Researcher: The surface this binder covers is a patch of helices and loops on a group II intron maturase-specific domain-containing protein from Gammaproteobacteria. The binder is a helical minibinder of 76 residues.

Target sequence: MSFTPAVSKAAQKAMRFKIRKLKIRMRTELNLIQLANWLNPIINGWLNYYGQFCRSELYKVFRQLNKALVRWARRKFKALSRHKTQASKLLQRIAKQHKGLFAHWRAGMTGVFAHWRAGMTGVFAHWRAGMTGVFA

Starting binder: MSEEEEKILRYLSILLLMVKEISKLAENDEEFEELFKEFVKDLKEVAPGNEELFNEMVEEFKEVMEEVKEEKEKKQ

Here is the predicted structure of the unmutated complex.
Amino acid sequence: MSFTPAVSKAAQKAMRFKIRKLKIRMRTELNLIQLANWLNPIINGWLNYYGQFCRSELYKVFRQLNKALVRWARRKFKALSRHKTQASKLLQRIAKQHKGLFAHWRAGMTGVFAHWRAGMTGVFAHWRAGMTGVFA
Amino acid sequence: MSEEEEKILRYLSILLLMVKEISKLAENDEEFEELFKEFVKDLKEVAPGNEELFNEMVEEFKEVMEEVKEEKEKKQ
Repeated sequence: MSFTPAVSKAAQKAMRFKIRKLKIRMRTELNLIQLANWLNPIINGWLNYYGQFCRSELYKVFRQLNKALVRWARRKFKALSRHKTQASKLLQRIAKQHKGLFAHWRAGMTGVFAHWRAGMTGVFAHWRAGMTGVFA
Repeated sequence: MSEEEEKILRYLSILLLMVKEISKLAENDEEFEELFKEFVKDLKEVAPGNEELFNEMVEEFKEVMEEVKEEKEKKQ
């Protein structure tokens, strides 16, 4: 499908709707690796199709996805449920140490809170370089 | 080491990191026990059918959680 500015906004809305319908927070029977295996085909599809012309929309979508992962962790682990900031820091640390677990983490889209704002321009540059094979 | 073995080791490393960091937030024995049960369940999914690896990792989880519990007691 060809894209335009209006299509980019429609694409973000559709991706956000898809994330909401997946109900990731509720899948506490799955561990983080199983979540990645389930979600990576969807994430890769979005990165491959939208990555060069819907960049700002993709950042917003993947931030929402990362927040869903934090809510999942807080629901799955009782000790973590009252510790929103620590849950976010844990997932951020995993994303930094294991960038290859989720496809969007490999692309540098690891923002769950303040880090996203500080590194947004660099994340786009890093991701584009990876798409042209600079990292391979 | 094979590509599959590297993948399993990476997954185990993630599970251990989670055990260590989440256990630092556990406030009582009940929360430690629930955390242990969750990771044992998750471990069965990462290395299915490998009883020796499973048993080794269960002991590693216990050791990590015990170390964290001891560190929390020393800081008081």

What does that surface offer?

Modeller: Its hydrophobic side chains include Ile33, Phe77, Leu80, Leu90, Ile94 and Leu101, with the basic Lys76, Lys78, Arg82 and Arg93 nearby. The binder covers it mainly with its first and second helices. All structures and outcomes here are computed, not measured. Each trial edits the template, meaning the best binder so far, and is compared with it.

Researcher: Quick check on Leu25→Tyr: predicted gain, loss or wash?

Modeller: A large predicted loss. Leu25, in the binder's first helix, rests against the target's Ala79, His83 and Gln86. With tyrosine, no reliable binding position emerges. The longer, rigid ring and its hydroxyl may not fit where leucine does.

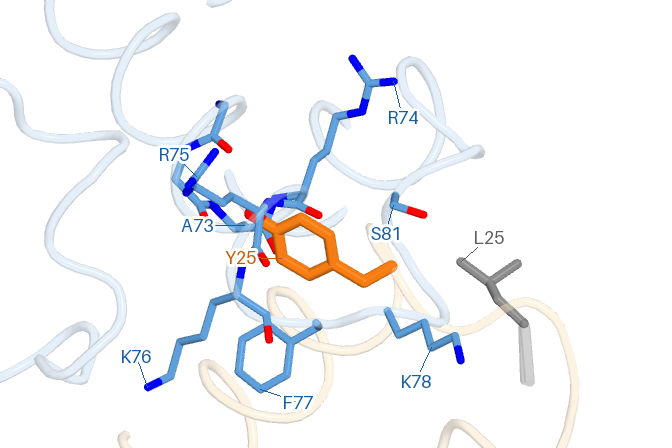
Leu25→Tyr overlaid on the template's pose near target Trp72, Lys76 and Phe77, with the old side chain gray, the new one orange and target residues blue. Only one of the repeated predictions is pictured each time, with dashes for its possible hydrogen bonds; the discussion ignores those that don't recur across predictions.

Researcher: Tell me what Tyr11→Phe does to predicted affinity.

Modeller: It lowers it sharply. Tyr11, also in the first helix, lies against target Ile33, and the variant cannot be placed with confidence. Phenylalanine keeps the ring and drops only the hydroxyl, so that group may matter, but the contact with isoleucine doesn't explain why.

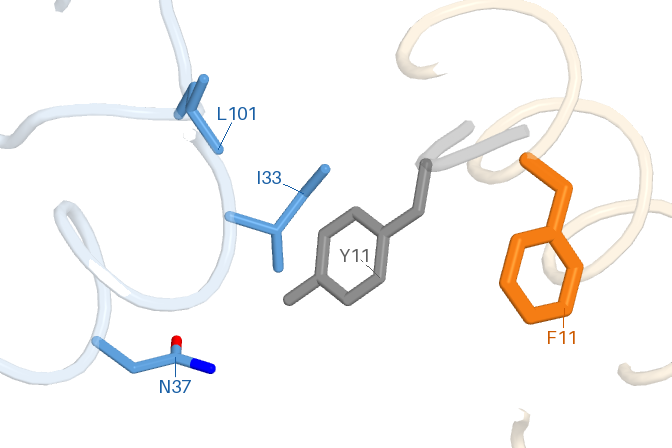
Tyr11→Phe overlaid on the template's pose, with target Ile33, Asn37 and Leu101.

Researcher: Should Glu34→Arg be considered a downgrade from the template?

Modeller: Yes, a predicted downgrade. Glu34, in the binder's second helix, only grazes target Lys78. Arginine puts a positive charge near that lysine, and repulsion is the likely cost. The backbone of binder Leu25 gains a hydrogen bond to target Arg82, which apparently doesn't compensate.

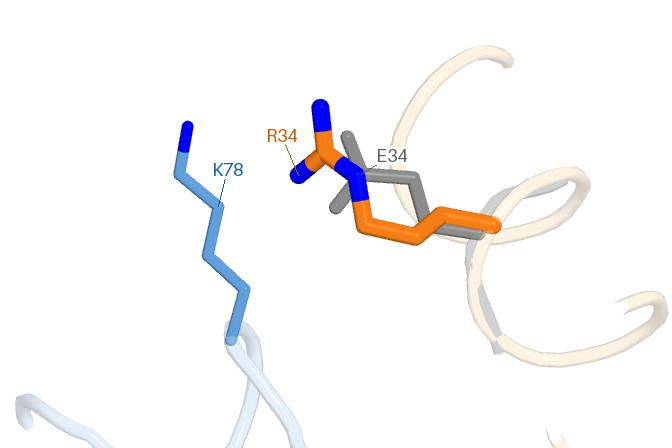
Glu34→Arg beside target Lys78.

Researcher: Is the target expected to be bound less tightly after Glu38→Gln?

Modeller: No, more tightly in the prediction, and this becomes the template. Glu38, in the second helix, forms a salt bridge with target Lys76 and leans on Phe77. Glutamine keeps the Phe77 contact and hydrogen-bonds to the backbone of Lys76 instead. Its amide can donate a hydrogen bond, which a carboxylate cannot, and may sit more comfortably beside an aromatic ring. Elsewhere, binder Leu25 gains that same backbone bond to target Arg82, and binder Glu45 no longer nestles against target Gln34.

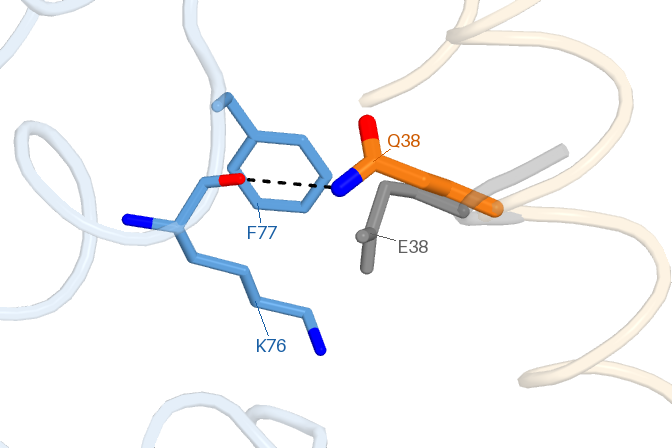
Glu38→Gln with target Lys76 and Phe77.

Researcher: Estimate whether Leu17→Trp/Ile22→Phe improves, impairs or maintains binding.

Modeller: It is predicted to impair it badly. Both are in the first helix, where Leu17 meets target Arg93 and Ile94, and Ile22 sits against Phe77, Leu80 and Leu90. The variant has no dependable docked arrangement. Large aromatics could overcrowd this hydrophobic center, though either edit alone might be responsible.

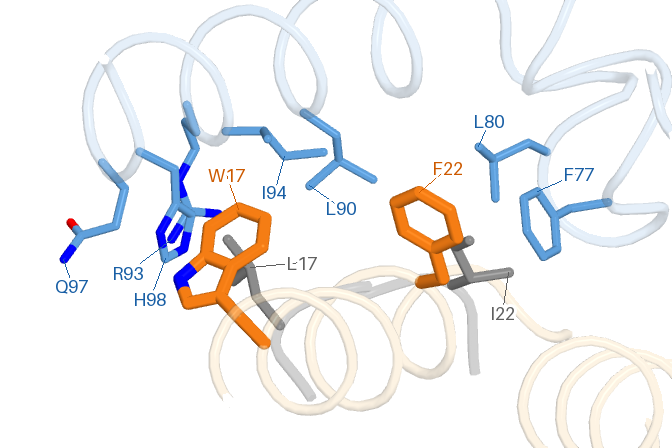
Leu17→Trp/Ile22→Phe with target Phe77, Leu80, Leu90, Arg93 and Ile94.

Researcher: How is modelled binding affected by Leu25→Tyr, now that the template has Gln38?

Modeller: Very negatively. Here binder Leu25 has its backbone bond to target Arg82 as well as its contacts with Ala79, His83 and Gln86. Tyrosine again leaves the complex uncertain, so Gln38 does not appear to make the ring acceptable.

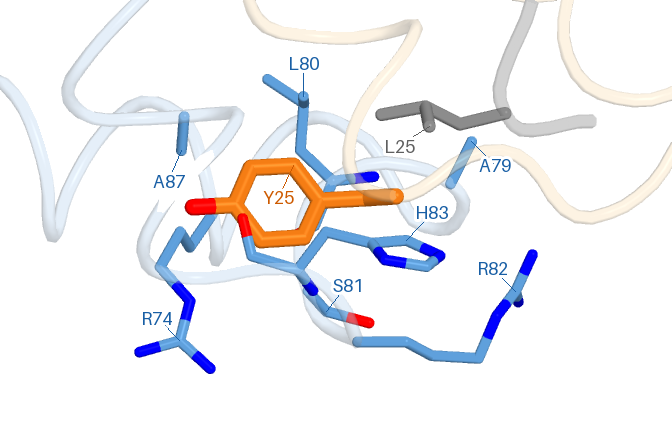
Leu25→Tyr overlaid on the template's pose, with target Ala79, Leu80, Arg82 and His83.

Researcher: Is Glu21→Met/Leu35→Trp a gain, a loss or a wash?

Modeller: A heavy predicted loss. Glu21, in the first helix, lies along target Leu90 and pairs with Arg93, while Leu35, in the second, touches Phe77. No convincing complex forms. Methionine cannot make the salt bridge and tryptophan may crowd Phe77, but this trial can't separate those effects.

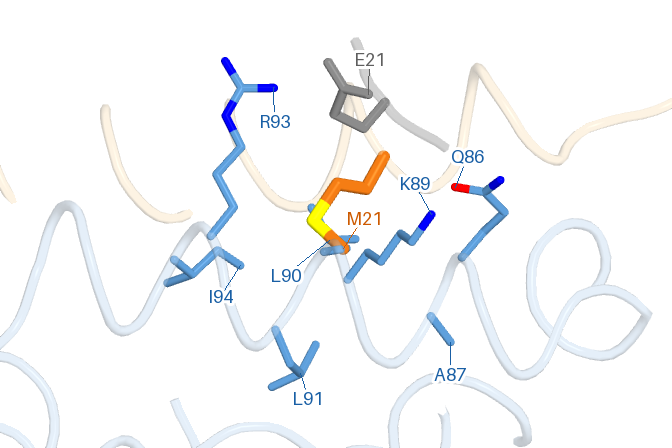
Glu21→Met overlaid on the template's pose, with target Gln86, Leu90 and Arg93.

Researcher: What does Ser13→Glu/Glu27→Lys do to computed affinity?

Modeller: It lowers it greatly. Ser13, in the first helix, just brushes target His98. Glu27, in the loop after that helix, rests on target Arg82 and forms a salt bridge with it. The variant's placement is unreliable. Turning that attraction into repulsion is a plausible cause, although the new glutamate could contribute.

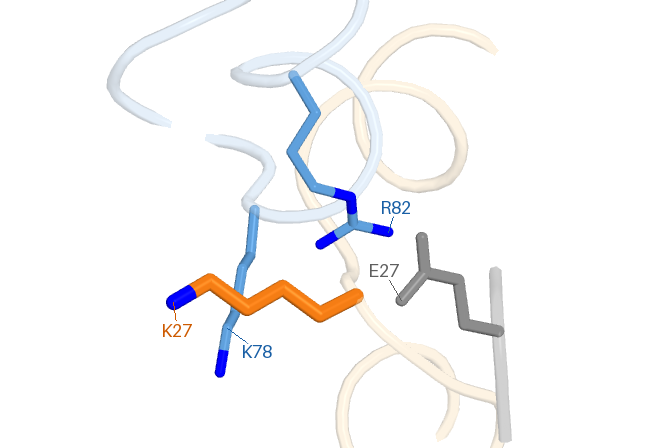
Glu27→Lys overlaid on the template's pose, with target Lys78 and Arg82.

Researcher: Would Glu27→Asp/Asp42→Trp count as a downgrade?

Modeller: Yes, a steep predicted downgrade, with no trustworthy binding position. Aspartate keeps the charge of binder Glu27 but has less reach toward target Arg82. Asp42, in the second helix, touches target Asn31 and forms a salt bridge with Lys76, and tryptophan replaces its charge with bulk. Either edit could disrupt an ion pair.

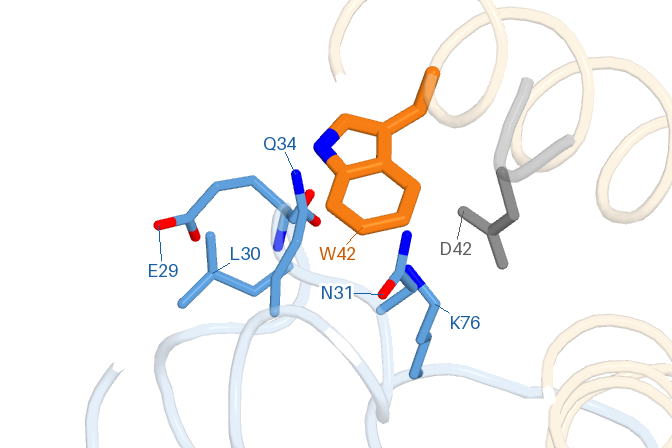
Asp42→Trp overlaid on the template's pose, with target Asn31, Gln34 and Lys76.

Researcher: Will the target be held less tightly after Ile14→Leu/Glu45→Asn?

Modeller: Yes, far less tightly by prediction. Ile14, in the first helix, fits against target Ile94, His98 and Leu101. In this template Glu45, in the second helix, hydrogen-bonds to target Asn31 and Gln34. The variant finds no settled place on the target. Leucine branches differently and asparagine is shorter and neutral, so shape, reach or charge could be at fault.

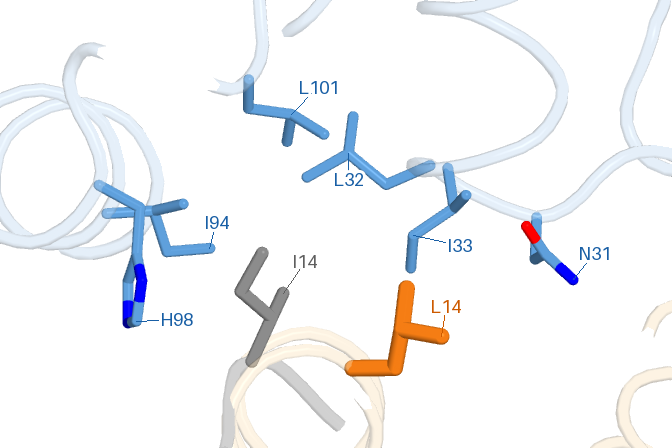
Ile14→Leu overlaid on the template's pose, with target Ile33, Ile94, His98 and Leu101.

Researcher: Estimate whether Ile14→Tyr/Glu45→Lys improves, impairs or maintains binding.

Modeller: It is expected to impair it severely, and the docking is again uncertain. Tyrosine brings a large ring to the spot by target Ile94 and Leu101, and lysine cannot accept hydrogen bonds from target Asn31 and Gln34 as glutamate can. Both trials change these binder positions together, so neither shows which is the sensitive one.

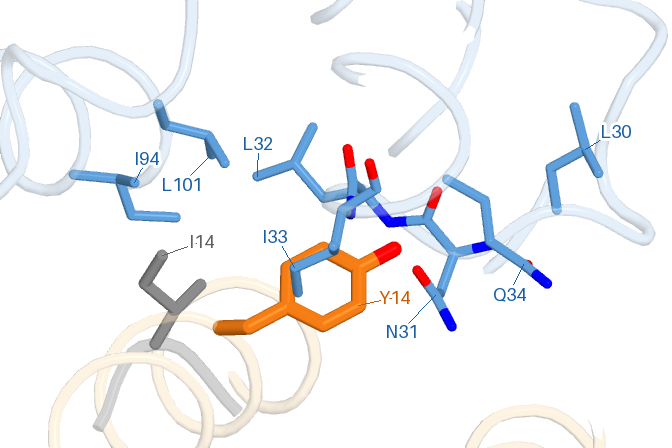
Ile14→Tyr overlaid on the template's pose, with target Ile33, Ile94 and Leu101.

Researcher: How is predicted binding affected by Arg10→Ser/Lys44→Arg?

Modeller: Positively, and both edits join Gln38 in the template. Arg10, in the first helix, hardly reaches target His98, whereas serine hydrogen-bonds to it. A short hydroxyl side chain may suit the histidine better than a long, positive one. Position 44, in the second helix, makes no lasting target contact as lysine or arginine. The new bond is a plausible explanation, but neither edit is tested alone.

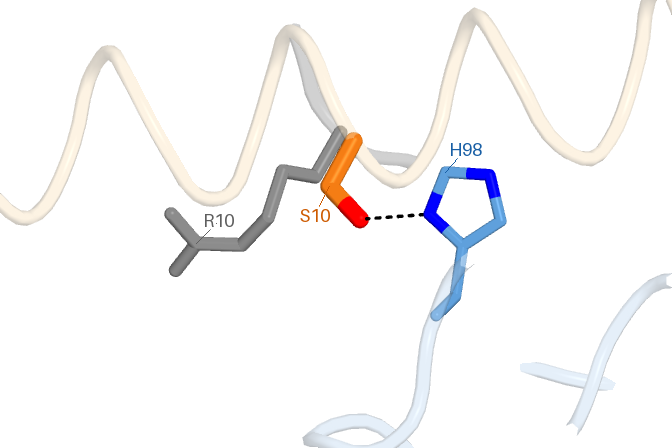
Arg10→Ser beside target His98.

Researcher: Quick check on Leu25→Tyr in this template: gain, loss or wash?

Modeller: A large predicted loss. Binder Leu25 still sits by target Ala79, His83 and Gln86, and tyrosine yields no credible complex. The same result on different templates suggests the difficulty lies at this position itself.

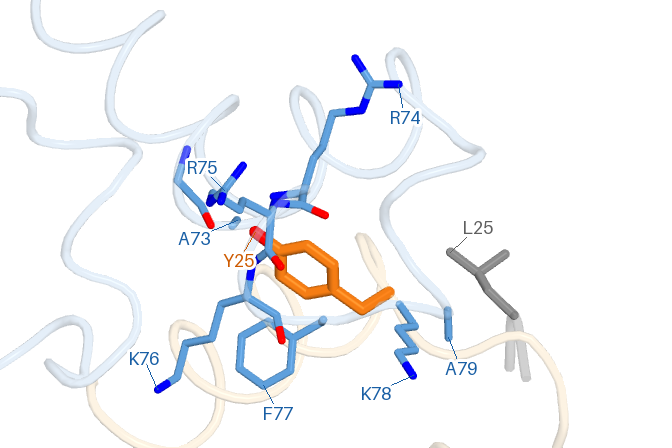
Leu25→Tyr overlaid on the template's pose, with target Lys76, Phe77, Lys78 and Ala79.

Researcher: Tell me what Ser13→Asn does to modelled affinity.

Modeller: It leaves it about unchanged, so the template keeps serine. Either side chain only skims target His98 from the first helix. This marginal position seems to have room for a somewhat larger neutral polar group without gaining from it.

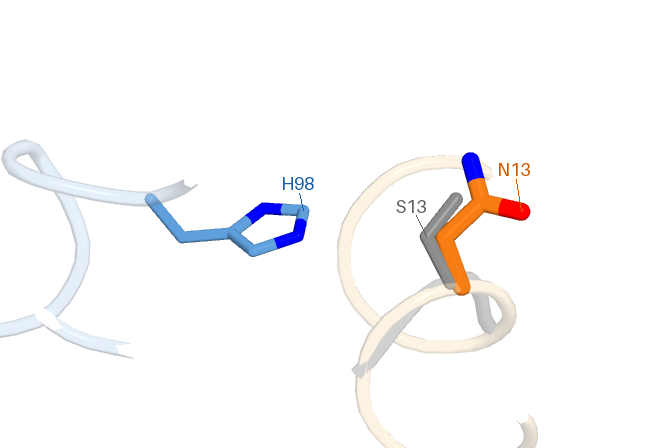
Ser13→Asn beside target His98.

Researcher: Should we regard Glu70→Ala as a downgrade?

Modeller: No, essentially a lateral move in the prediction, and it isn't carried forward. Position 70 is in the binder's third helix and has no persistent target contact before or after. Alanine suits a helix, and the lost charge has no partner on the target.

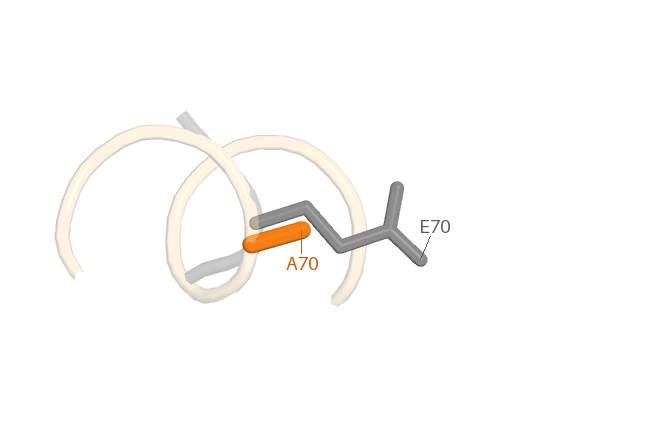
Glu70→Ala, with no target residue close enough to be drawn.

Researcher: Will the target be bound less tightly after Ser2→Thr?

Modeller: No, about equally tightly as modelled, and the template stays. Neither residue engages the target from the loop at the binder's N-terminus, so the extra methyl group probably has little to act on.

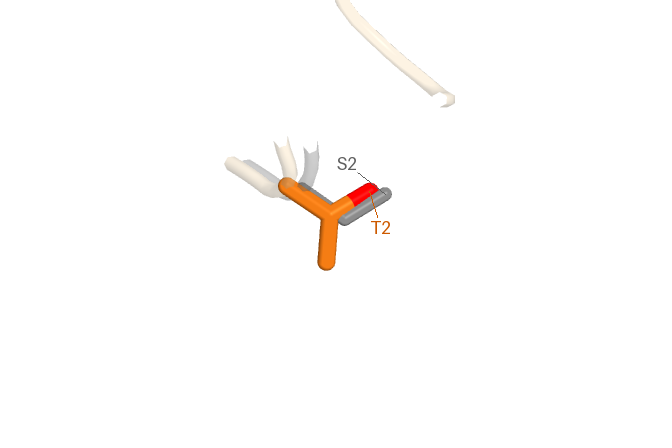
Ser2→Thr, with no target residue near enough to be drawn.

Researcher: Estimate whether Tyr11→Lys improves, impairs or maintains binding.

Modeller: It is predicted to impair it greatly, leaving the binder's position in doubt. A flexible, charged chain is probably a poor substitute for a ring against target Ile33. But phenylalanine fares very badly too, so a ring alone seems insufficient. Both replacements lack tyrosine's combination of ring and hydroxyl.

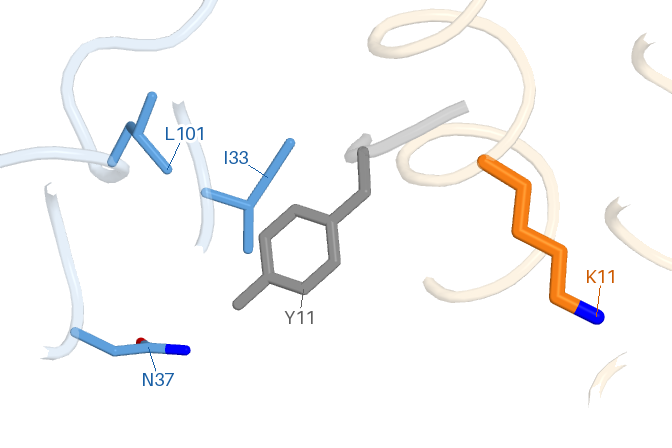
Tyr11→Lys overlaid on the template's pose, with target Ile33, Asn37 and Leu101.

Researcher: How is computed binding affected by Tyr11→Asn/Leu25→Tyr?

Modeller: Very negatively. The binder shifts on the target, and neither new residue keeps a stable contact, where the old ones met target Ile33 and the Ala79, His83 and Gln86 patch. Binder Glu27 and Glu31 also lose their salt bridges to target Arg82. Leu25→Tyr is very costly alone, so the share due to asparagine is unknown.

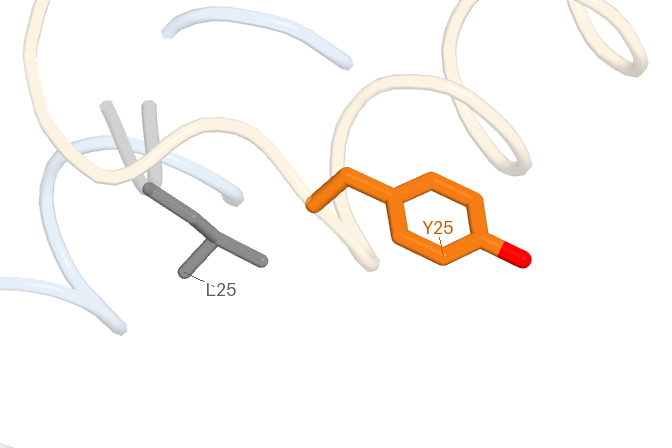
Leu25→Tyr with the old binder overlaid on the new pose and no target residue close enough to be drawn.

Researcher: Is Glu27→Met a predicted gain, loss or wash?

Modeller: A large predicted loss. This binder loop residue gives up both its close contact and its salt bridge with target Arg82, and methionine finds no steady partner. Binder Leu17 picks up target Ile94 and binder Gln38 gains a hydrogen bond to target Lys76, apparently without making up for it. As a lone edit, this points to the glutamate itself. The paired lysine and aspartate variants fit the idea that both charge and reach matter, without proving it.

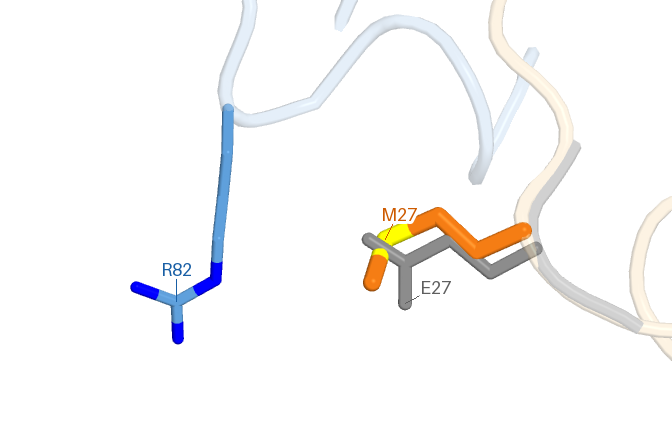
Glu27→Met beside target Arg82.

Researcher: Which design comes out best overall?

Modeller: The one carrying Arg10→Ser/Glu38→Gln/Lys44→Arg. Its modelled interface is confident, and it is predicted to bind far better than the starting design.

Final binder: MSEEEEKILSYLSILLLMVKEISKLAENDEEFEELFKQFVKDLREVAPGNEELFNEMVEEFKEVMEEVKEEKEKKQ

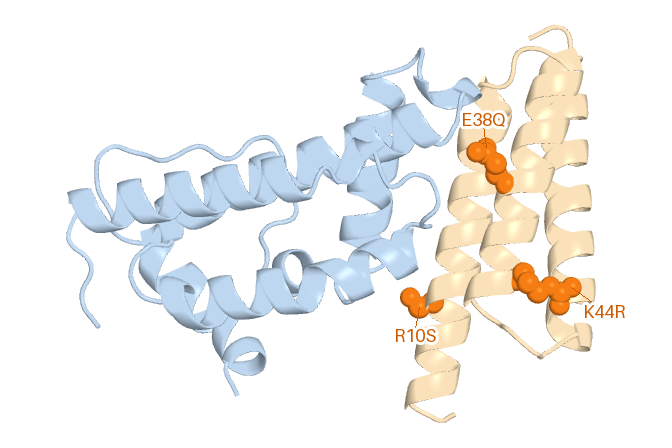
The whole final complex, with the target pale blue, the binder pale orange and the side chains that differ from the start as orange spheres.

Researcher: What does this target want from a binder?

Modeller: The predictions favor a hydrophobic center with well-matched polar residues around it. From the binder's first helix, Ile14, Leu17, Met18 and Ile22 cover the stretch that includes target Leu80, Leu90, Ile94 and Leu101. Binder Met18, Ile22, Leu35 and Phe39 gather around target Phe77. Lone edits support keeping tyrosine at binder position 11, against target Ile33, and leucine at 25, by target Ala79, His83 and Gln86.

Around that center, the target's basic residues are met by acids. Binder Glu27 and Glu31 pair with target Arg82, Glu21 with Arg93, and Asp42 with Lys76, and the evidence is most direct for Glu27. Binder position 38 is the exception, favoring a neutral glutamine that bonds to the backbone of target Lys76. Serine at binder position 10 offers target His98 a hydrogen bond, though its benefit is seen only together with Arg44.

The predictions argue against tyrosine at binder position 25, replacing Tyr11 or Glu27, and a positive charge at 34 near target Lys78. Bulky aromatics at binder positions 14, 17, 22, 35 and 42 also look risky, although each appears only in a paired edit. Modest edits at the peripheral positions 2, 13 and 70 make little predicted difference.